# A nanobody against a Mycobacteroides ANTAR domain-containing protein

The target was an ANTAR domain-containing protein from Mycobacteroides, possibly just one domain of it.

Target sequence: MATPAEHLLAMKVLAARPVRDADDALILLQHLNIRTTDAVWEIVGRYFTDTVISDRSRLFVDDILGRAIRV

Starting nanobody: QVQLQESGGGLVQPGGSLRLSCAASGSISSFNSVGWYRQPPGKQREWVATIYRHNIKSYADSVKGRFAISRDNAKNTVYLQMNDLKPEDTAVYYCNARLGDSESWGQGTQVTVSS

Predicted starting complex, target first:
């Protein structure tokens, strides 16, 4: 397993629960220094290949990246 | 600088299908993402679909279930299969590729859906 933090981020993004996963995902994005949607989806793809992104996950990622960049 | 060339556009009746191709001068597998955008007559350009590394795919709501994006690394080409076409799908379709901070656009291909 290359990095537990990346794997955990991928699981949180796919689950996309607004209350439960948002704070955790934000912390992980900041810890991993991830600033773009392309980077998030590349990480997701390492663990969950050939996935069609749900609307819930897409909006979740846009929202938490917007918050993370405002640090 | 990577060059992108779209093809496959044309005139089609409602309910018909077209397959758009985006051929790249560089290796298509190296891009962070390749996407399709469209500009309807008199409107702003809008996102249609994106394929990322590891075959992660995302679609705009208006095309879900009707359009499918795919990649053929052997042909260095990204495709947009468009089924059940509607008049509102009429637009110039553009291919876009991102790699790091670089972004490239094709010149576009016209799709017209009319009876």
């Amino acid at each position: 397993m290359a990095t537990p933090a990346e794997h955990l981020l991928a699981m949180k993004v796919l689950a996309a629960r607004p209350v439960r996963d948002a704070d955790d995902a934000l912390i992980l994005l900041q810890h991993l220094n991830i600033r773009t949607t392309d980077a998030v989806w590349e990480i997701v793809g390492r663990y969950f290949t050939d996935t069609v992104i749900s609307d819930r996950s897409r909006l979740f990622v846009d929202d938490i990246l917007g918050r993370a960049i405002r640090v | 600088q990577v060059q992108l060339q779209e093809s496959g556009g044309g005139l089609v009746q409602p309910g018909g299908s077209l397959r758009l191709s985006c051929a790249a001068s560089g290796s298509i597998s190296s891009f962070n993402s390749v996407g399709w955008y469209r500009q309807p007559p008199g409107k702003q350009r809008e996102w249609v679909a994106t394929i990322y590394r590891h075959n992660i795919k995302s679609y705009a709501d208006s095309v879900k279930g009707r359009f499918a994006i795919s990649r053929d690394n052997a042909k260095n080409t990204v495709y947009l299969q468009m089924n059940d076409l509607k008049p509102e799908d009429t637009a110039v379709y553009y291919c876009n590729a991102r790699l790091g901070d670089s972004e490239s656009w094709g010149q576009g291909t016209q799709v017209t859906v009319s009876s």

The target's site ran from a helix bearing Asp38, Trp41 and Glu42, through a loop including Asp50 to Ile53, to a helix bearing Asp55 and Arg58. Numbering is sequential along each chain, and residues not labelled as the target's are the nanobody's.

Every structure and binding outcome here was computed rather than measured. Each variant was built on, and compared with, the best design so far: the parent sequence.

## p.Ser58Val and p.Arg98Tyr

Ser58 in CDR2 touched target Ile53, while Arg98 in CDR3 formed a salt bridge with target Asp38. Predicted binding was greatly reduced. Val58 reached target Trp41 and Arg58 as well, but Tyr98 made no lasting contact. Losing the salt bridge may have hurt, though neither mutation was tested alone.

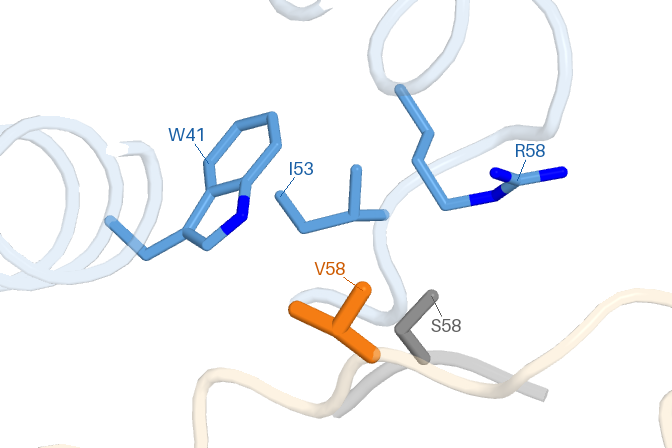
p.Ser58Val beside target Trp41, Ile53 and Arg58, with the old side chain gray, the new one orange and target residues blue. Throughout, dashed lines are the polar contacts of just the one model drawn; only those that persist from model to model count as bonds in the text.

## p.Ser33Ile, p.Ser58Arg and p.Tyr59Lys

Ser33 in CDR1 grazed target Asp38, while Ser58 and Tyr59 in CDR2 rested on target Ile53 and Val52, respectively. This variant ranked far worse. No reliable binding arrangement emerged, leaving the cause unclear.

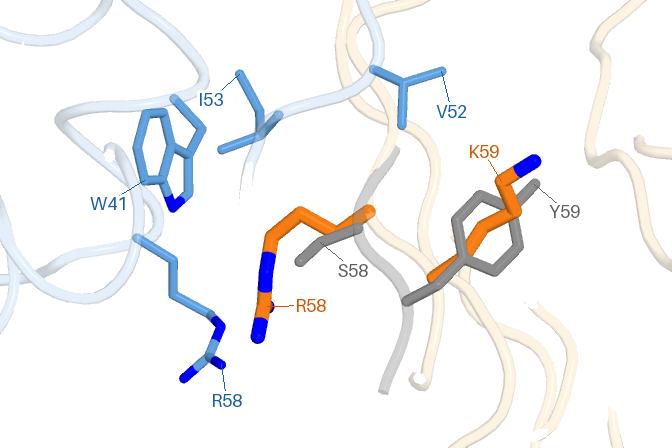
p.Ser58Arg and p.Tyr59Lys near target Val52, Ile53 and Arg58.

## p.Ile56Thr

Ile56 in CDR2 nestled against target Trp41, Gly45, Thr51 and Ile53. Computed binding went down sharply. Threonine retained only target Ile53, and His54 lost its hydrogen bond to target Glu42. A hydroxyl group was probably ill suited to this largely hydrophobic patch.

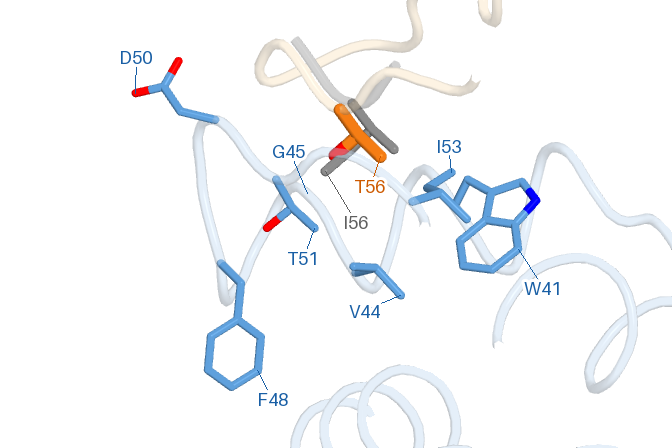
p.Ile56Thr among target Trp41, Gly45, Thr51 and Ile53.

## p.Arg53Lys

Arg53 in CDR2 lay against target Glu42. The variant ranked better and became the parent sequence. Lysine kept the same charge and contact, so the contacts did not explain the gain.

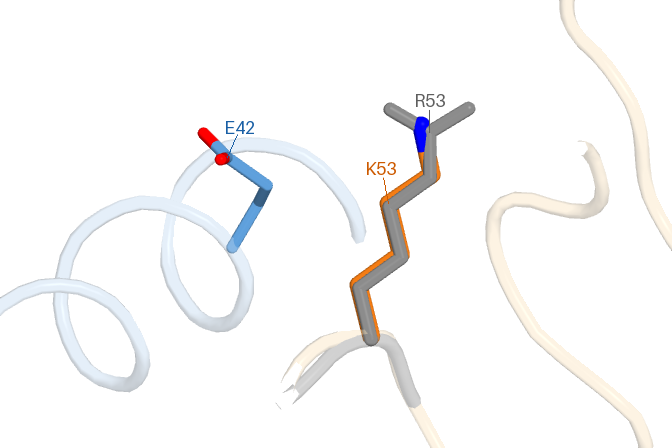
p.Arg53Lys beside target Glu42.

## p.Ser33Thr and p.Lys57Tyr

Ser33 only brushed target Asp38, and Lys57 in CDR2 paired its backbone with those of target Thr51 and Ile53. The result was a much poorer predicted binder. Thr33 hydrogen-bonded to target Asp38 and Tyr57 kept the pairing, but Asn32 and Tyr52 lost touch with that aspartate. Disturbed neighbors, or the loss of positive charge near target Asp50, may have been responsible.

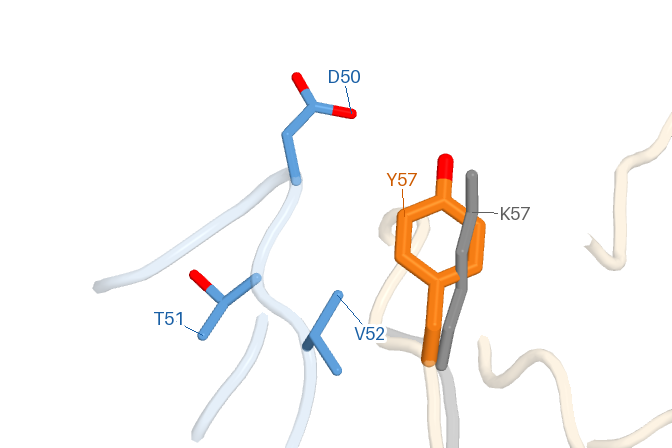
p.Lys57Tyr near target Asp50, Thr51 and Val52.

## p.Tyr52Val and p.Tyr59Gly

Tyr52 in CDR2 spanned target Asp38, Trp41 and Ile53, while Tyr59 touched target Val52. Predicted binding fell steeply. The complex could not be modelled with confidence; removing both rings may have taken away too much packing surface.

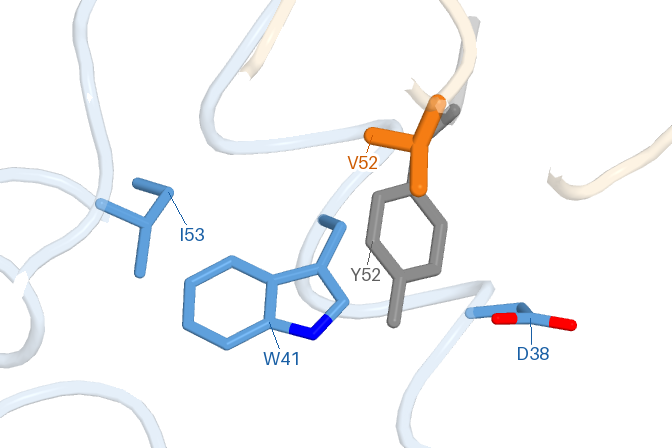
p.Tyr52Val near target Asp38, Trp41 and Ile53.

## p.Asn32Ser and p.Lys57Arg

Asn32 in CDR1 leaned on target Asp38, and Lys57 bonded through its backbone. Predicted binding improved, and both mutations entered the parent sequence. Ser32 hydrogen-bonded to target Asp38. Arg57 kept the pairing, touched target Val52, and engaged target Asp50 through a salt bridge and a hydrogen bond to its backbone. Either mutation could have helped by supplying donors to this acidic surface.

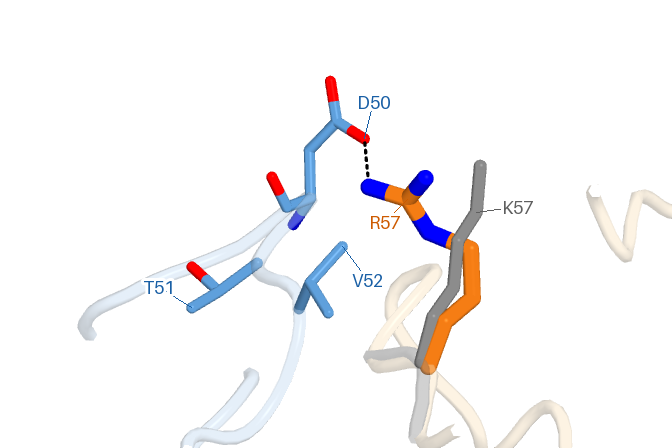
p.Lys57Arg beside target Asp50, Thr51 and Val52.

## p.Tyr59Asp

Tyr59 sat against target Val52. Predicted binding was essentially unchanged, and the parent sequence stayed. Aspartate merely grazed target Asp55, suggesting that the ring's packing was dispensable.

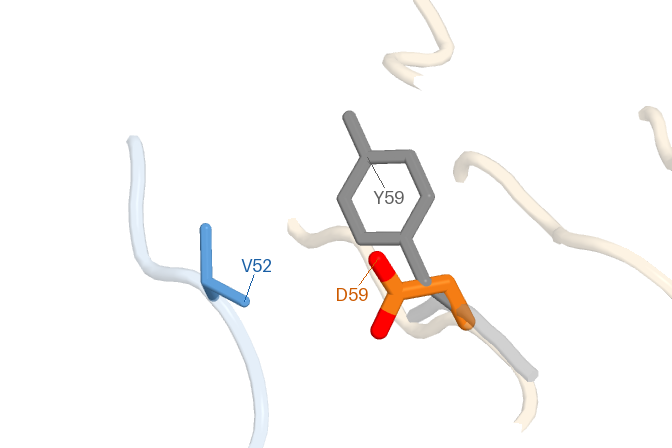
p.Tyr59Asp near target Val52.

## p.Ser32His, p.His54Leu and p.Arg57Trp

Ser32 hydrogen-bonded to target Asp38, and Arg57 to target Asp50. His54 in CDR2 hydrogen-bonded to target Glu42 and lay along target Gly45 and Arg46. The variant ranked far worse. It had no dependable docked position, perhaps because so many polar contacts were disrupted together.

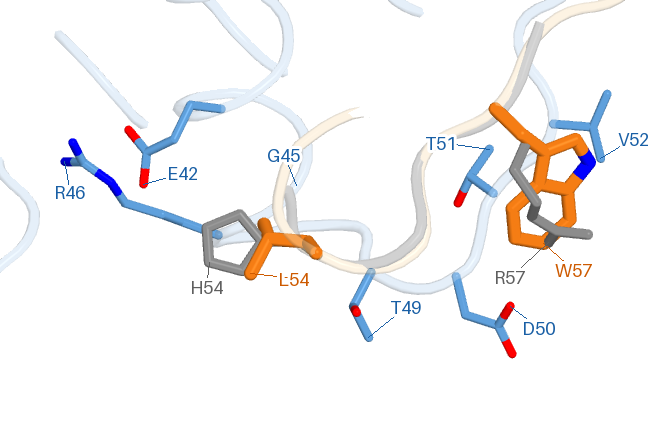
p.His54Leu and p.Arg57Trp, laid onto the earlier design's pose, near target Glu42, Arg46 and Asp50.

## p.Lys53Glu

Lys53 rested on target Glu42. Computed binding held about level, so lysine stayed. Glutamate kept the contact despite bringing like charges together, which suggested that charge mattered little here.

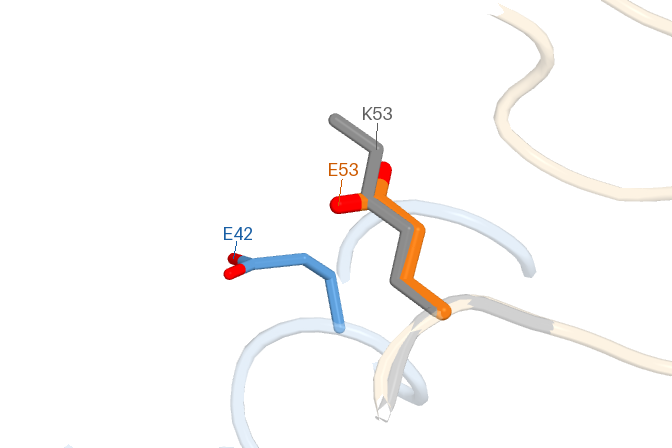
p.Lys53Glu beside target Glu42.

## p.Asn55Asp, p.Arg57Gln and p.Ser58Ala

Asn55 in CDR2 hydrogen-bonded to target Asp50, Arg57 formed a salt bridge with it, and Ser58 touched target Ile53. Predicted binding was reduced. Ala58 kept its contact and Gln57 still hydrogen-bonded to target Asp50, but the salt bridge vanished and Asp55 placed a negative charge nearby. Repulsion was a plausible cause.

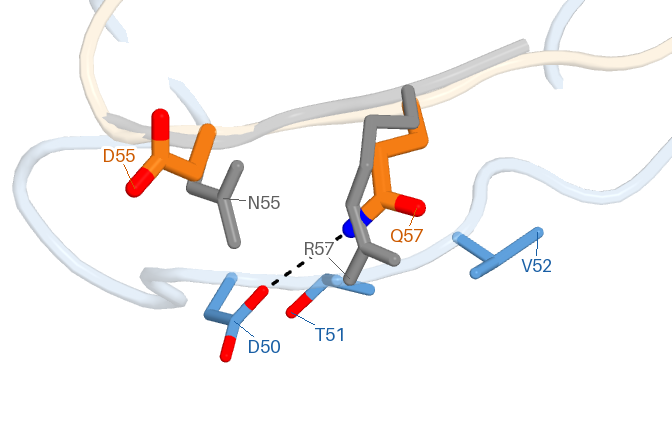
p.Arg57Gln and p.Asn55Asp near target Asp50, Thr51 and Val52.

## p.Ser32Tyr and p.Tyr52Phe

Ser32 hydrogen-bonded to target Asp38, and Tyr52 met target Asp38, Trp41 and Ile53. This was a far poorer predicted binder. Phe52 kept those partners, but Tyr32 lacked serine's hydrogen bond, and Asn55 lost its own to target Asp50. Bulk at position 32 or the missing hydroxyl at 52 could have been costly.

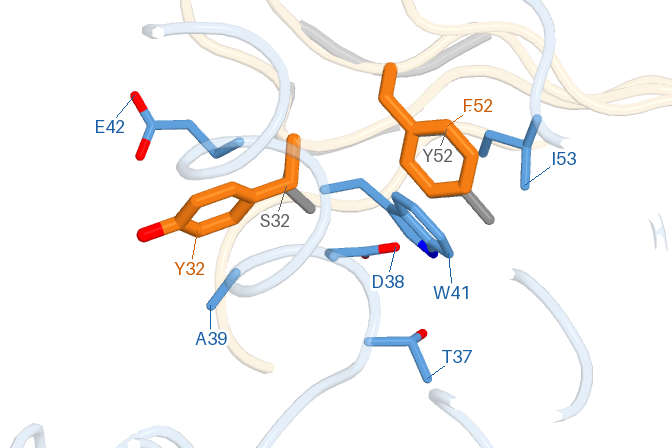
p.Tyr52Phe and p.Ser32Tyr near target Asp38, Trp41 and Ile53.

## p.Asp101Ser

Asp101 in CDR3 had no persistent contact with the target. The variant ranked about the same and was not kept. Serine also stayed clear, consistent with a position outside the interface.

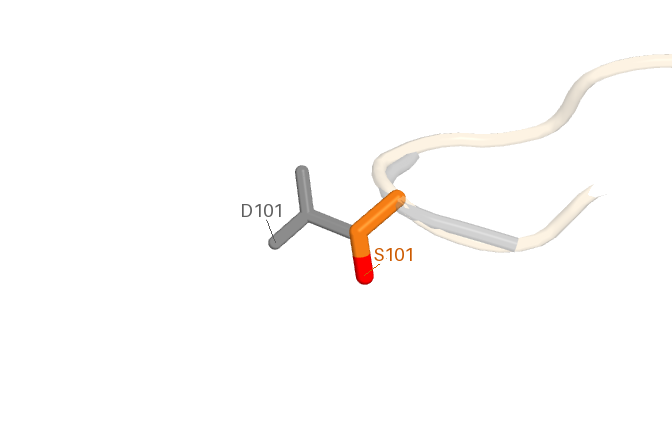
p.Asp101Ser, with no target residue close enough to draw.

## p.Asn55Ile and p.Tyr59Gly

Asn55 hydrogen-bonded to target Asp50, and Tyr59 contacted target Val52. Computed binding dropped heavily. No convincing complex was predicted. Isoleucine's side chain could not donate a hydrogen bond, and glycine may have loosened the backbone, but these effects were not separated.

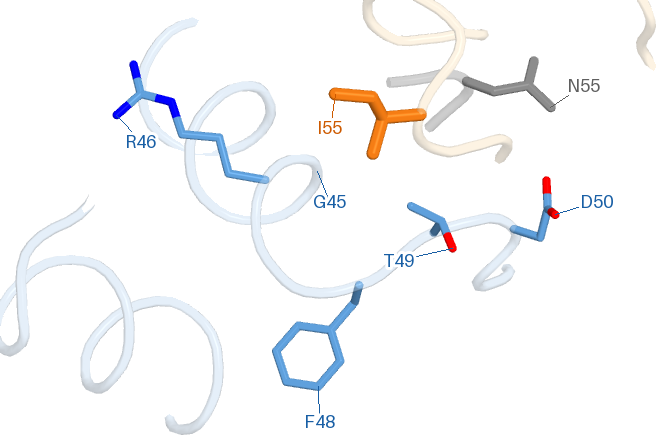
p.Asn55Ile near target Arg46, Thr49 and Asp50.

## p.Ser33Asn, p.Ser58Ala and p.Tyr59His

Ser33 by now hydrogen-bonded to target Asp38, while Ser58 and Tyr59 touched target Ile53 and Val52. The variant ranked worse. Asn33 and Ala58 kept their partners, but His59 hardly reached the target. Tyr52 and Arg98 both lost hold of target Asp38, possibly crowded out by the asparagine.

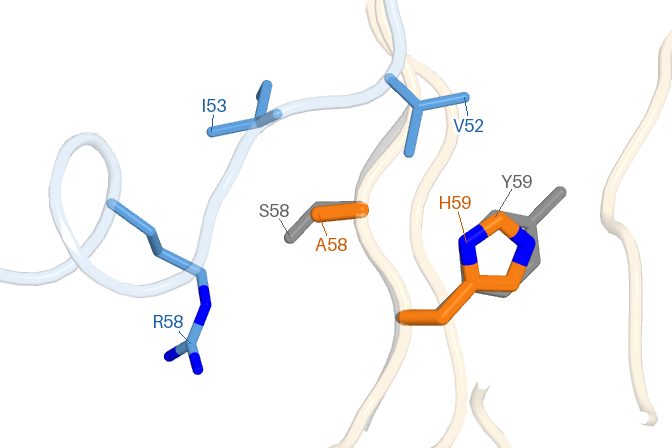
p.Ser58Ala and p.Tyr59His near target Val52, Ile53 and Arg58.

## p.Ser32Thr, p.Tyr52Phe and p.Arg57Lys

Ser32 bonded to target Asp38, Tyr52 lay against target Asp38, Trp41 and Ile53, and Arg57 engaged target Asp50. Computed binding went down. Thr32 and Phe52 preserved their contacts, whereas Lys57 kept only the backbone pairing. Arginine's longer reach may have been missed, although the other mutations could have contributed.

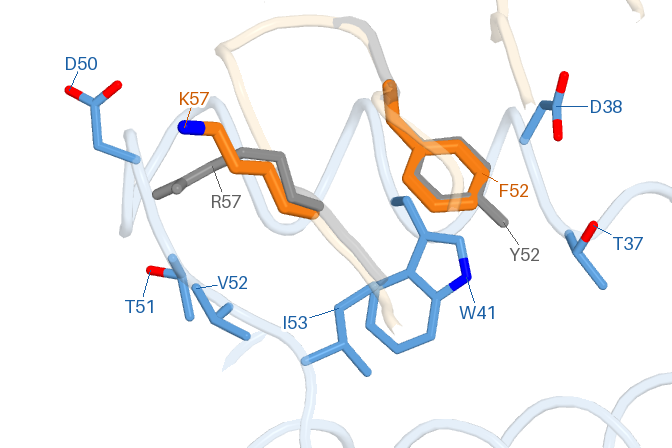
p.Arg57Lys and p.Tyr52Phe near target Asp38, Trp41, Asp50 and Ile53.

## p.Ile28Val, p.Phe31Leu and p.Ile56Val

Ile28 and Phe31 in CDR1 made no sustained target contact, while Ile56 met target Trp41, Gly45, Thr51 and Ile53. This was a better predicted binder, and all three mutations were kept. Val28 and Leu31 remained off the interface, Val56 touched only target Trp41 and Ile53, and Ser32 lost its hydrogen bond, so contacts did not explain the gain. Because valine resembles threonine in size, the earlier setback at position 56 probably reflected polarity.

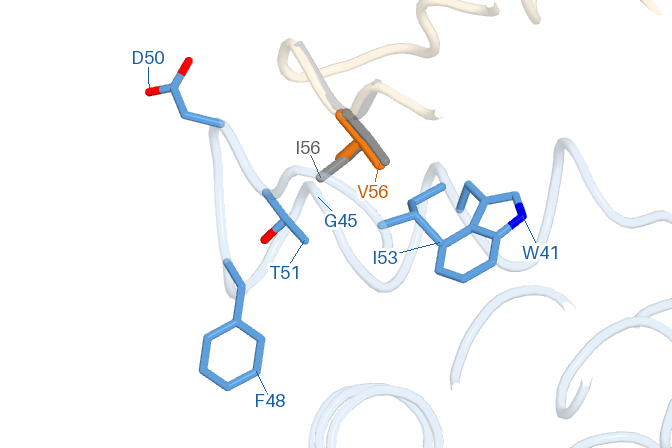
p.Ile56Val among target Trp41, Gly45, Thr51 and Ile53.

## What the predictions favored

That last variant was the best overall, ranking far better than the start, with a confidently predicted interface. It carried p.Ile28Val, p.Phe31Leu, p.Asn32Ser, p.Arg53Lys, p.Ile56Val and p.Lys57Arg.

Final nanobody: QVQLQESGGGLVQPGGSLRLSCAASGSVSSLSSVGWYRQPPGKQREWVATIYKHNVRSYADSVKGRFAISRDNAKNTVYLQMNDLKPEDTAVYYCNARLGDSESWGQGTQVTVSS

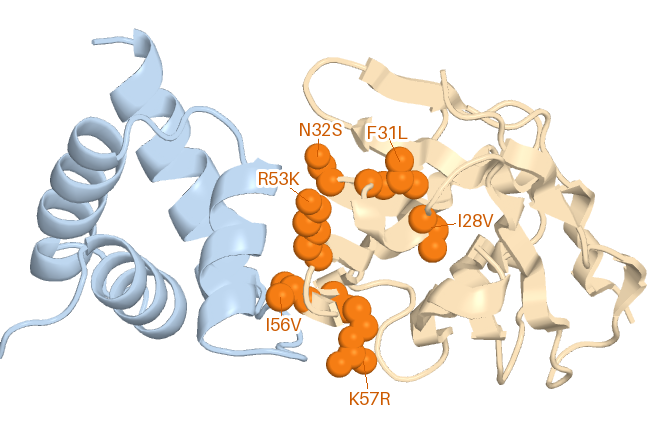
The final complex, with the target pale blue, the nanobody pale orange and side chains differing from the start as orange spheres.

CDR2 carried most of the interface. The predictions favored a nonpolar residue at position 56 and tyrosine at 52 against target Trp41 and Ile53, with the backbone at 57 paired to the target's loop. They also favored polar partners for the target's acids: His54 for Glu42, Asn55 and Arg57 for Asp50, and small serines at 32 and 33, plus Arg98, for Asp38. Framework Trp47 and Lys64 met target Arg58 and Asp55, but were never varied.

Position 53 ranked better with lysine than arginine yet tolerated glutamate, and positions 59 and 101 each accepted a substitution. The clearest thing to avoid was polar threonine at 56. Less certainly, since these came in combinations, the predictions disfavored bulkier residues at 32, 33 or 58, replacing Tyr52, glycine at 59, and removing hydrogen-bond donors or adding negative charge beside target Asp50.